Q: What is the target, and where does the binder sit?

A: It is a bacterial helix-turn-helix domain protein. A 92-residue minibinder covers a largely hydrophobic helical patch, along with neighbouring strands and loops.

Q: Here is the target: MPVIDVKATGNNIKNIIRSKGFKISDVQARCGFNTPQAIFKWMRGDAVPTIDNLIILADMFDTPIDKIIIVTRI

And the starting binder: SSSFDFEKFKKKVAKRFKKSGGKMIETLIALFYSNGYDKLAELFEKGLNDKKARKEFFKEFYKLLKKIMPKNPEAALFLLLLVFLSFKEASQ

The predicted pose of the binder on its target:
Amino acid sequence: MPVIDVKATGNNIKNIIRSKGFKISDVQARCGFNTPQAIFKWMRGDAVPTIDNLIILADMFDTPIDKIIIVTRI
Amino acid sequence: SSSFDFEKFKKKVAKRFKKSGGKMIETLIALFYSNGYDKLAELFEKGLNDKKARKEFFKEFYKLLKKIMPKNPEAALFLLLLVFLSFKEASQ
């Protein structure tokens, strides 16, 4: 059964933001968030981005969803 | 101004799907579960090999698209194309 590794996904999002030279405010603006709190939750591993936000991230990062989300089998 | 090129968008999505090496299907299953769409995830998995389950999947999937479309029409279209490509690959 494929499941999301929430912590690994959060670390990966953080690494992509840094390596691509984005600021948290860039991601916040693109997703239309009033605060950066959802982004911090993703990066901490407290939440997975919803499907609609993942599509925004995939376009912004020029990175396929399956390279953003870390999936393991159990 | 902003004109939408559906053929260019479709090619971009197909290219990303092909690049996934089939991993996109597992990712979609995991995403449906993580968003609380367990029935949709189960039907998607079954629908890969069962045309009746695929039909039932689209009944439930329509509910998700209706929820996403007003907020993010491009996201809804992207998701629909990924689902279509997943079923197409499974049929090969």

How do they meet?

A: Binder helices 2 and 5 lie against the target's Ile51, Ile55 and Ile65, while helix 1 forms salt bridges with its Asp59 and Asp62. All structures and mutation effects here are computed, not measured. Each round is compared with the parent, the best design so far.

Q: What is the expected outcome of phenylalanine in place of the binder's Leu31?

A: Probably diminished binding, so leucine stays. From helix 2 it rests against target Ile51 and Leu54. The variant has no reliable bound structure, perhaps because the ring is too bulky there.

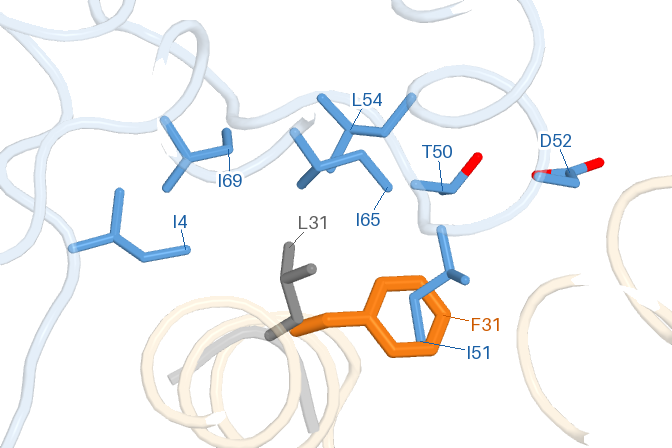
Phenylalanine (orange) in place of Leu31 (gray), overlaid on the parent's pose, with target residues including Ile51 and Leu54 in blue. The close-ups each come from a single predicted structure, whose polar contacts are dashed; only those that persist from model to model count as bonds in the text.

Q: Is glutamine in place of Arg16 an upgrade or a downgrade?

A: A predicted upgrade, giving a new parent. This helix 1 position trades a salt bridge with target Asp62 for a hydrogen bond to the backbone of target Ala58, which the shorter amide may be well placed to reach.

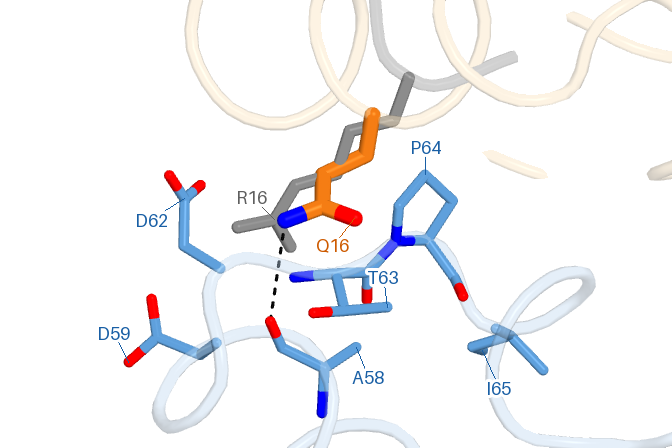
Glutamine in place of Arg16, with target Ala58, Asp59 and Asp62.

Q: How would you characterise the impact of isoleucine in place of Leu31 with arginine in place of Phe32?

A: The modelled complex is greatly destabilised, and neither is kept. Both original residues touch target Ile51, and the leucine also meets Ile4, Leu54 and Ile69. The variant's placement is uncertain. Burying a charge or altering the branching could each be responsible.

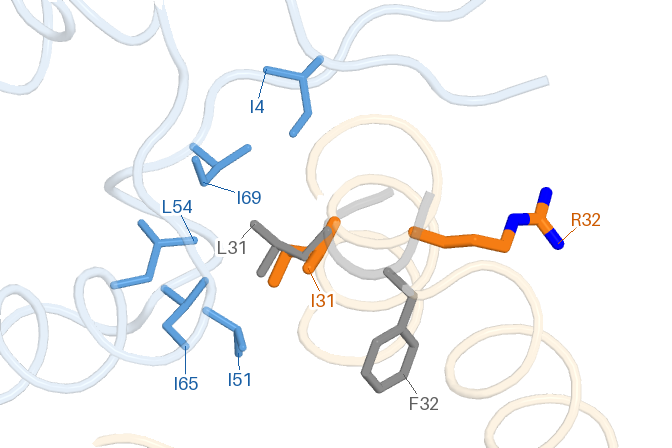
Isoleucine and arginine in place of Leu31 and Phe32, with target Ile4, Ile51, Leu54 and Ile69.

Q: Tell me whether serine in place of Ala30 affects binding.

A: It seems to: predicted binding weakens sharply, so alanine stays. Its methyl group on helix 2 nestles among target Pro2, Ile4 and Val71. Serine yields no convincing pose, possibly because its hydroxyl lacks a partner in that nonpolar hollow.

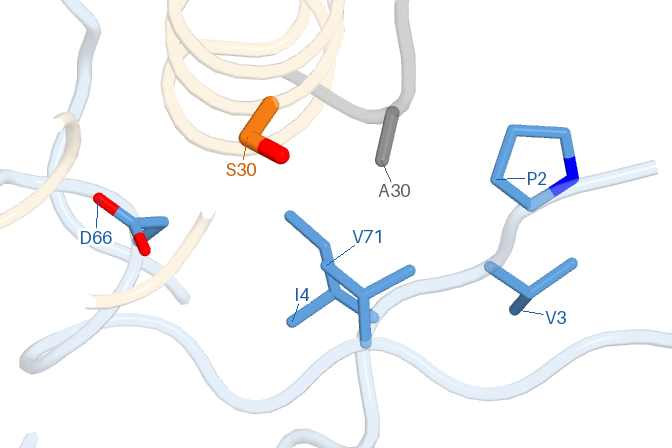
Serine in place of Ala30, overlaid on the parent's pose, with target Pro2, Ile4 and Val71.

Q: What should I expect from methionine in place of Gln16?

A: Much weaker predicted binding, so the parent stands. The binder cannot be placed reliably, and methionine's inability to donate glutamine's hydrogen bond to target Ala58 may contribute.

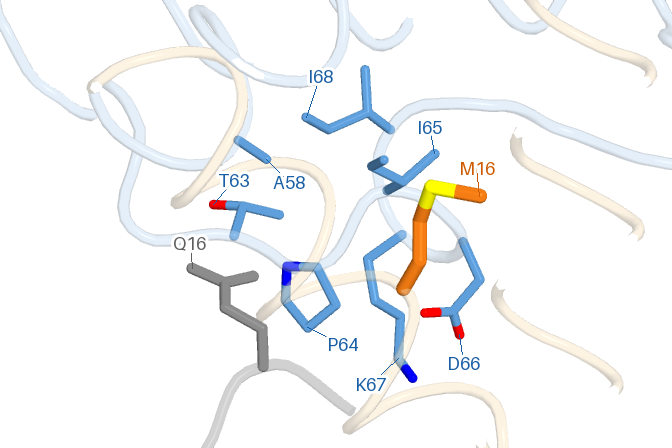
Methionine in place of Gln16, overlaid on the parent's pose, with target Ala58, Thr63 and Pro64.

Q: Is arginine in place of Tyr33 an upgrade or a downgrade?

A: Neither; the prediction is a sideways move, and tyrosine stays. Either side chain reaches from helix 2 to target Met1, so that contact apparently needs no ring.

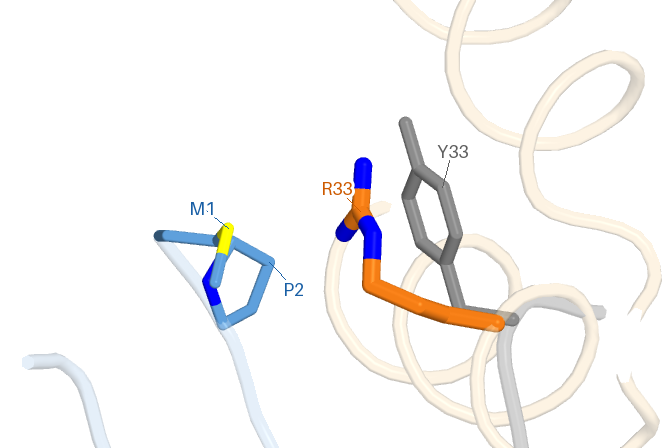
Arginine in place of Tyr33, with target Met1 and Pro2.

Q: How does lysine in place of Tyr33 affect the bound state?

A: It is essentially unaltered in the prediction, and the parent remains. Lysine also leans on target Met1, its hydrocarbon stem presumably standing in for the ring.

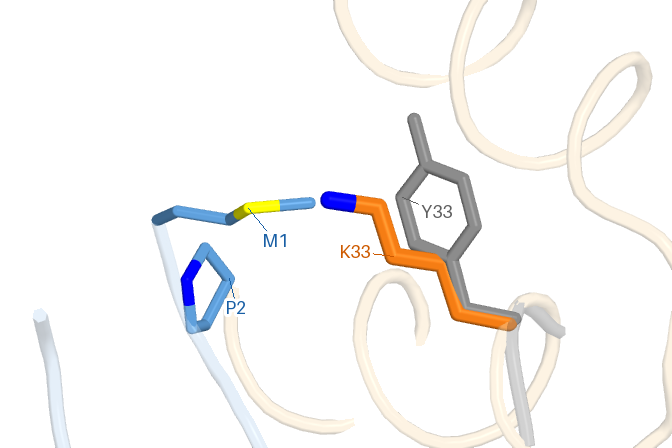
Lysine in place of Tyr33, with target Met1 and Pro2.

Q: Tell me whether phenylalanine in place of Met24, with asparagine in place of Asp38, affects binding.

A: It seems to: computed binding weakens, and both are dropped. On helix 2, methionine only grazes target Ile65 and Asp66, whereas phenylalanine settles against Ile65. Position 38, on helix 3, has no lasting contact either way. Binder Ser20 gains a hydrogen bond to target Asp66, but binder Glu26 loses its packing against target Val71. These contacts don't settle which mutation hurts.

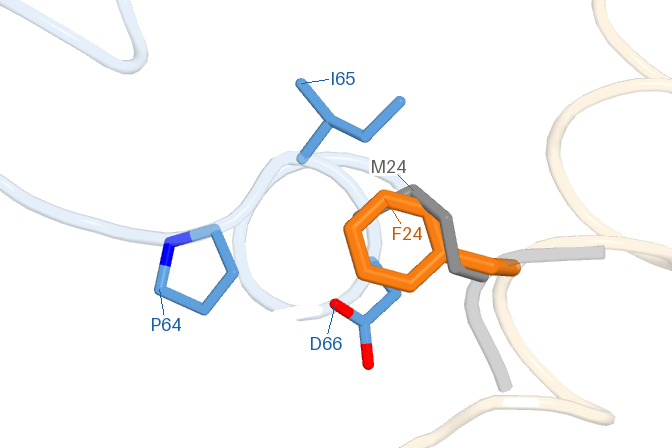
Phenylalanine in place of Met24, with target Pro64, Ile65 and Asp66.

Q: What is the expected outcome of lysine in place of Gln16?

A: Probably much diminished binding, so glutamine stays. No dependable pose emerges. Lysine may be a poor substitute in the bond to target Ala58, but charge alone is an unlikely explanation, since the starting design accommodates arginine.

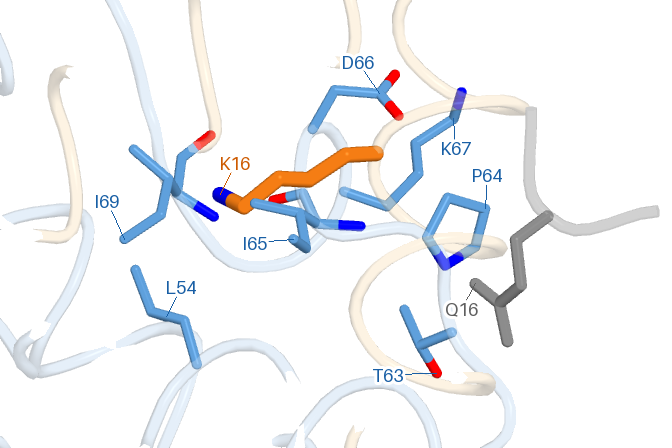
Lysine in place of Gln16, overlaid on the parent's pose, with target Thr63, Pro64 and Ile65.

Q: Is lysine in place of Ser34, with tyrosine in place of Asn72, an upgrade or a downgrade?

A: A large predicted downgrade, and neither is retained. Binder Ser34, on helix 2, skims target Ile4 and Val48, while binder Asn72, in a loop, brushes target Ile56. Either larger replacement might crowd the interface, but the variant's pose is too uncertain to tell.

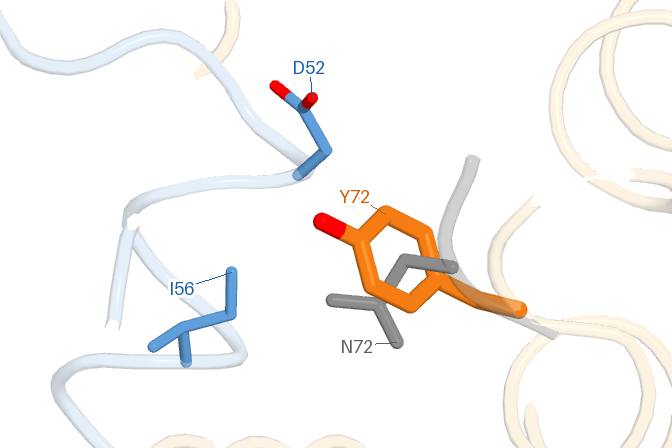
Tyrosine in place of Asn72, overlaid on the parent's pose, with target Asp52 and Ile56.

Q: How would you characterise the impact of glutamine in place of Asn35?

A: The modelled bound state is greatly stabilised, and this becomes the parent. Asparagine, on helix 2, simply rests on target Ile51. Glutamine keeps that contact, adds target Thr50, and hydrogen-bonds to the target backbone at Pro49 and Ile51. The extra methylene plausibly brings its amide within reach.

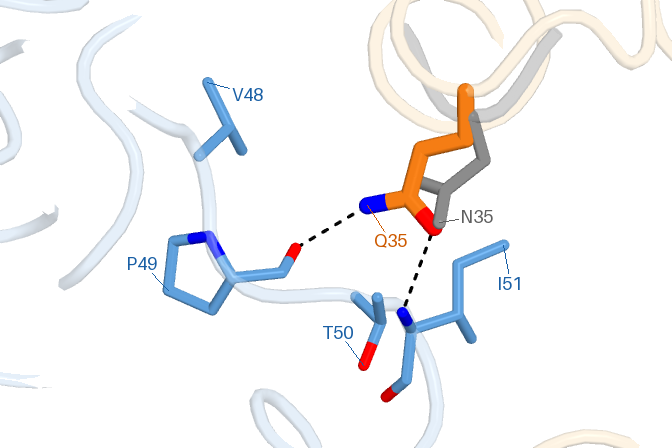
Glutamine in place of Asn35, with target Pro49, Thr50 and Ile51.

Q: Tell me whether methionine in place of Gln16 affects this parent.

A: It seems to: predicted binding drops steeply, and glutamine stays. The parent's hydrogen bond to target Ala58 again gives way to an unreliable pose, so binder Gln35 apparently cannot compensate.

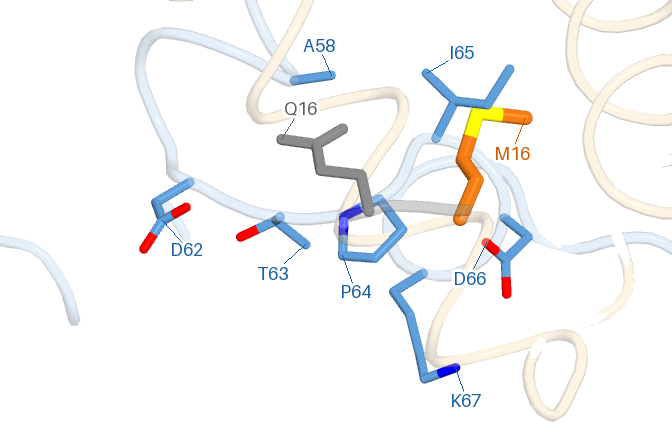
Methionine in place of Gln16, overlaid on the parent's pose, with target Ala58, Asp62 and Pro64.

Q: What is expected from tyrosine in place of Phe78 with isoleucine in place of Val83?

A: Improved predicted binding, and both helix 5 mutations carry forward. Tyrosine keeps phenylalanine's contact with target Ile55 and adds Ile65, while neither residue at 83 steadily touches the target. Binder Met24 gains packing against target Asp66, but binder Lys12, Gln16 and Lys19 lose their respective links to target Asp59, Ala58 and Pro64. This mixed exchange doesn't clearly explain the gain, and the round isolates neither mutation.

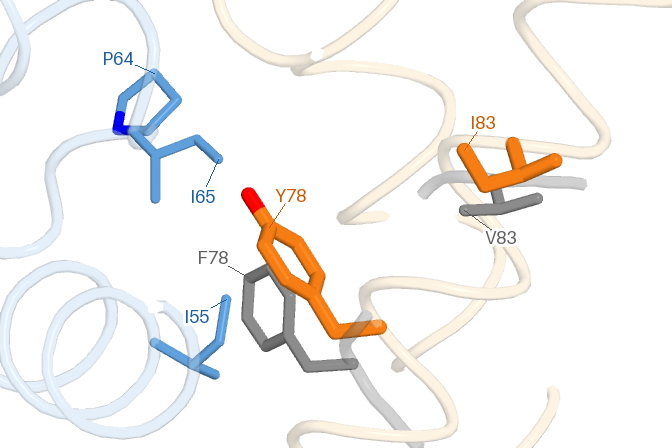
Tyrosine and isoleucine in place of Phe78 and Val83, with target Ile55, Pro64 and Ile65.

Q: Is leucine in place of Ala75 an upgrade or a downgrade?

A: A severe predicted downgrade, so alanine remains. From helix 5 it touches target Ile55, and leucine also reaches Ile51 and Asp52. The added contact may amount to crowding a snug spot.

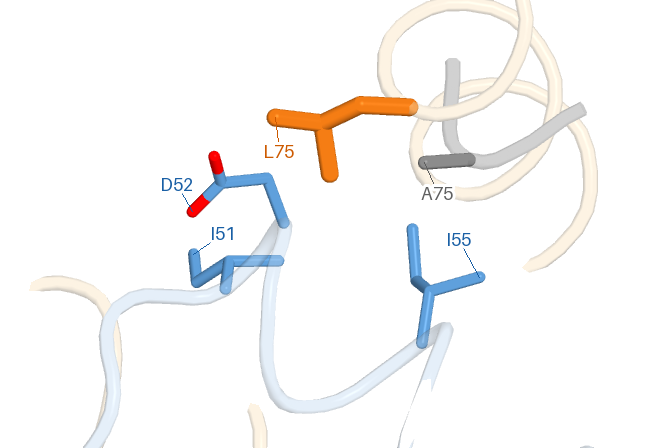
Leucine in place of Ala75, with target Ile51, Asp52 and Ile55.

Q: How do aspartate in place of Glu26 and phenylalanine in place of Leu28 affect the bound state?

A: It is predicted to be stabilised, and both helix 2 mutations join the parent. Aspartate preserves the salt bridge to target Arg73 and adds contact with Pro2. Phenylalanine sits against target Ile65, which leucine scarcely reaches. Binder Lys12 regains its salt bridge to target Asp59, and binder Gln16 both bonds to and rests against target Ala58. The fit may be closer, though neither mutation can be credited alone.

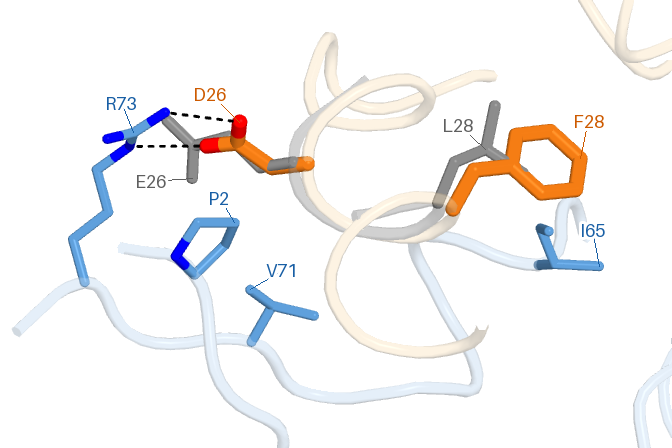
Aspartate and phenylalanine in place of Glu26 and Leu28, with target Pro2, Ile65 and Arg73.

Q: Tell me whether alanine in place of Lys23, with tyrosine in place of Leu79, affects binding.

A: It seems to: modelled binding weakens greatly, and both are discarded. The lysine, in a loop, lies against target Asp66 and hydrogen-bonds to it through its own backbone, whereas alanine hardly meets it. On helix 5, tyrosine keeps leucine's contacts with target Ile51 and Ile55 and adds Ile65. Binder Gln35 gains packing against target Ile51, but binder Gln16 loses hold of target Ala58 and Thr63. A loosened loop or a wedged ring could explain the loss.

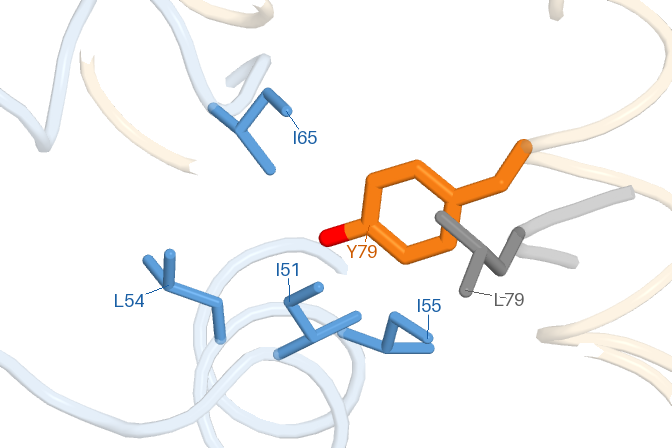
Tyrosine in place of Leu79, with target Ile51, Ile55 and Ile65.

Q: Which design is best overall?

A: This one: SSSFDFEKFKKKVAKQFKKSGGKMIDTFIALFYSQGYDKLAELFEKGLNDKKARKEFFKEFYKLLKKIMPKNPEAALYLLLLIFLSFKEASQ

It carries Gln16, Asp26, Phe28, Gln35, Tyr78 and Ile83. Its interface is confidently modelled, and its predicted binding is far better than the starting design's.

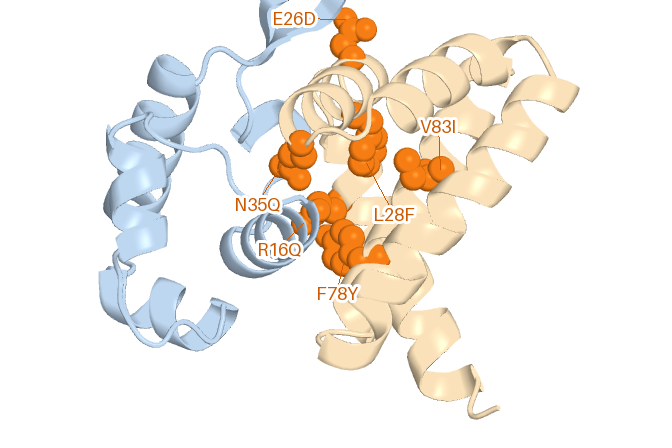
The final complex, with the target pale blue, the binder pale orange and side chains that differ from the start as orange spheres.

Q: What does this target want from a binder?

A: The predictions favor a hydrophobic centre, with binder Phe28, Leu31, Phe32, Tyr78 and Leu79 covering the target's isoleucine-rich patch, and small alanines at 30 and 75. Around it, they favor glutamines at 16 and 35 that hydrogen-bond to the target backbone. The best model also pairs binder Lys12, Lys19 and Asp26 with target Asp59, Asp62 and Arg73, while the binder loop at 20 to 23 holds target Asp66.

Binder position 33 accepts tyrosine, arginine or lysine. The predictions argue against methionine or lysine at 16, serine at 30, phenylalanine at 31 and leucine at 75, and against assuming that more contact means a better fit.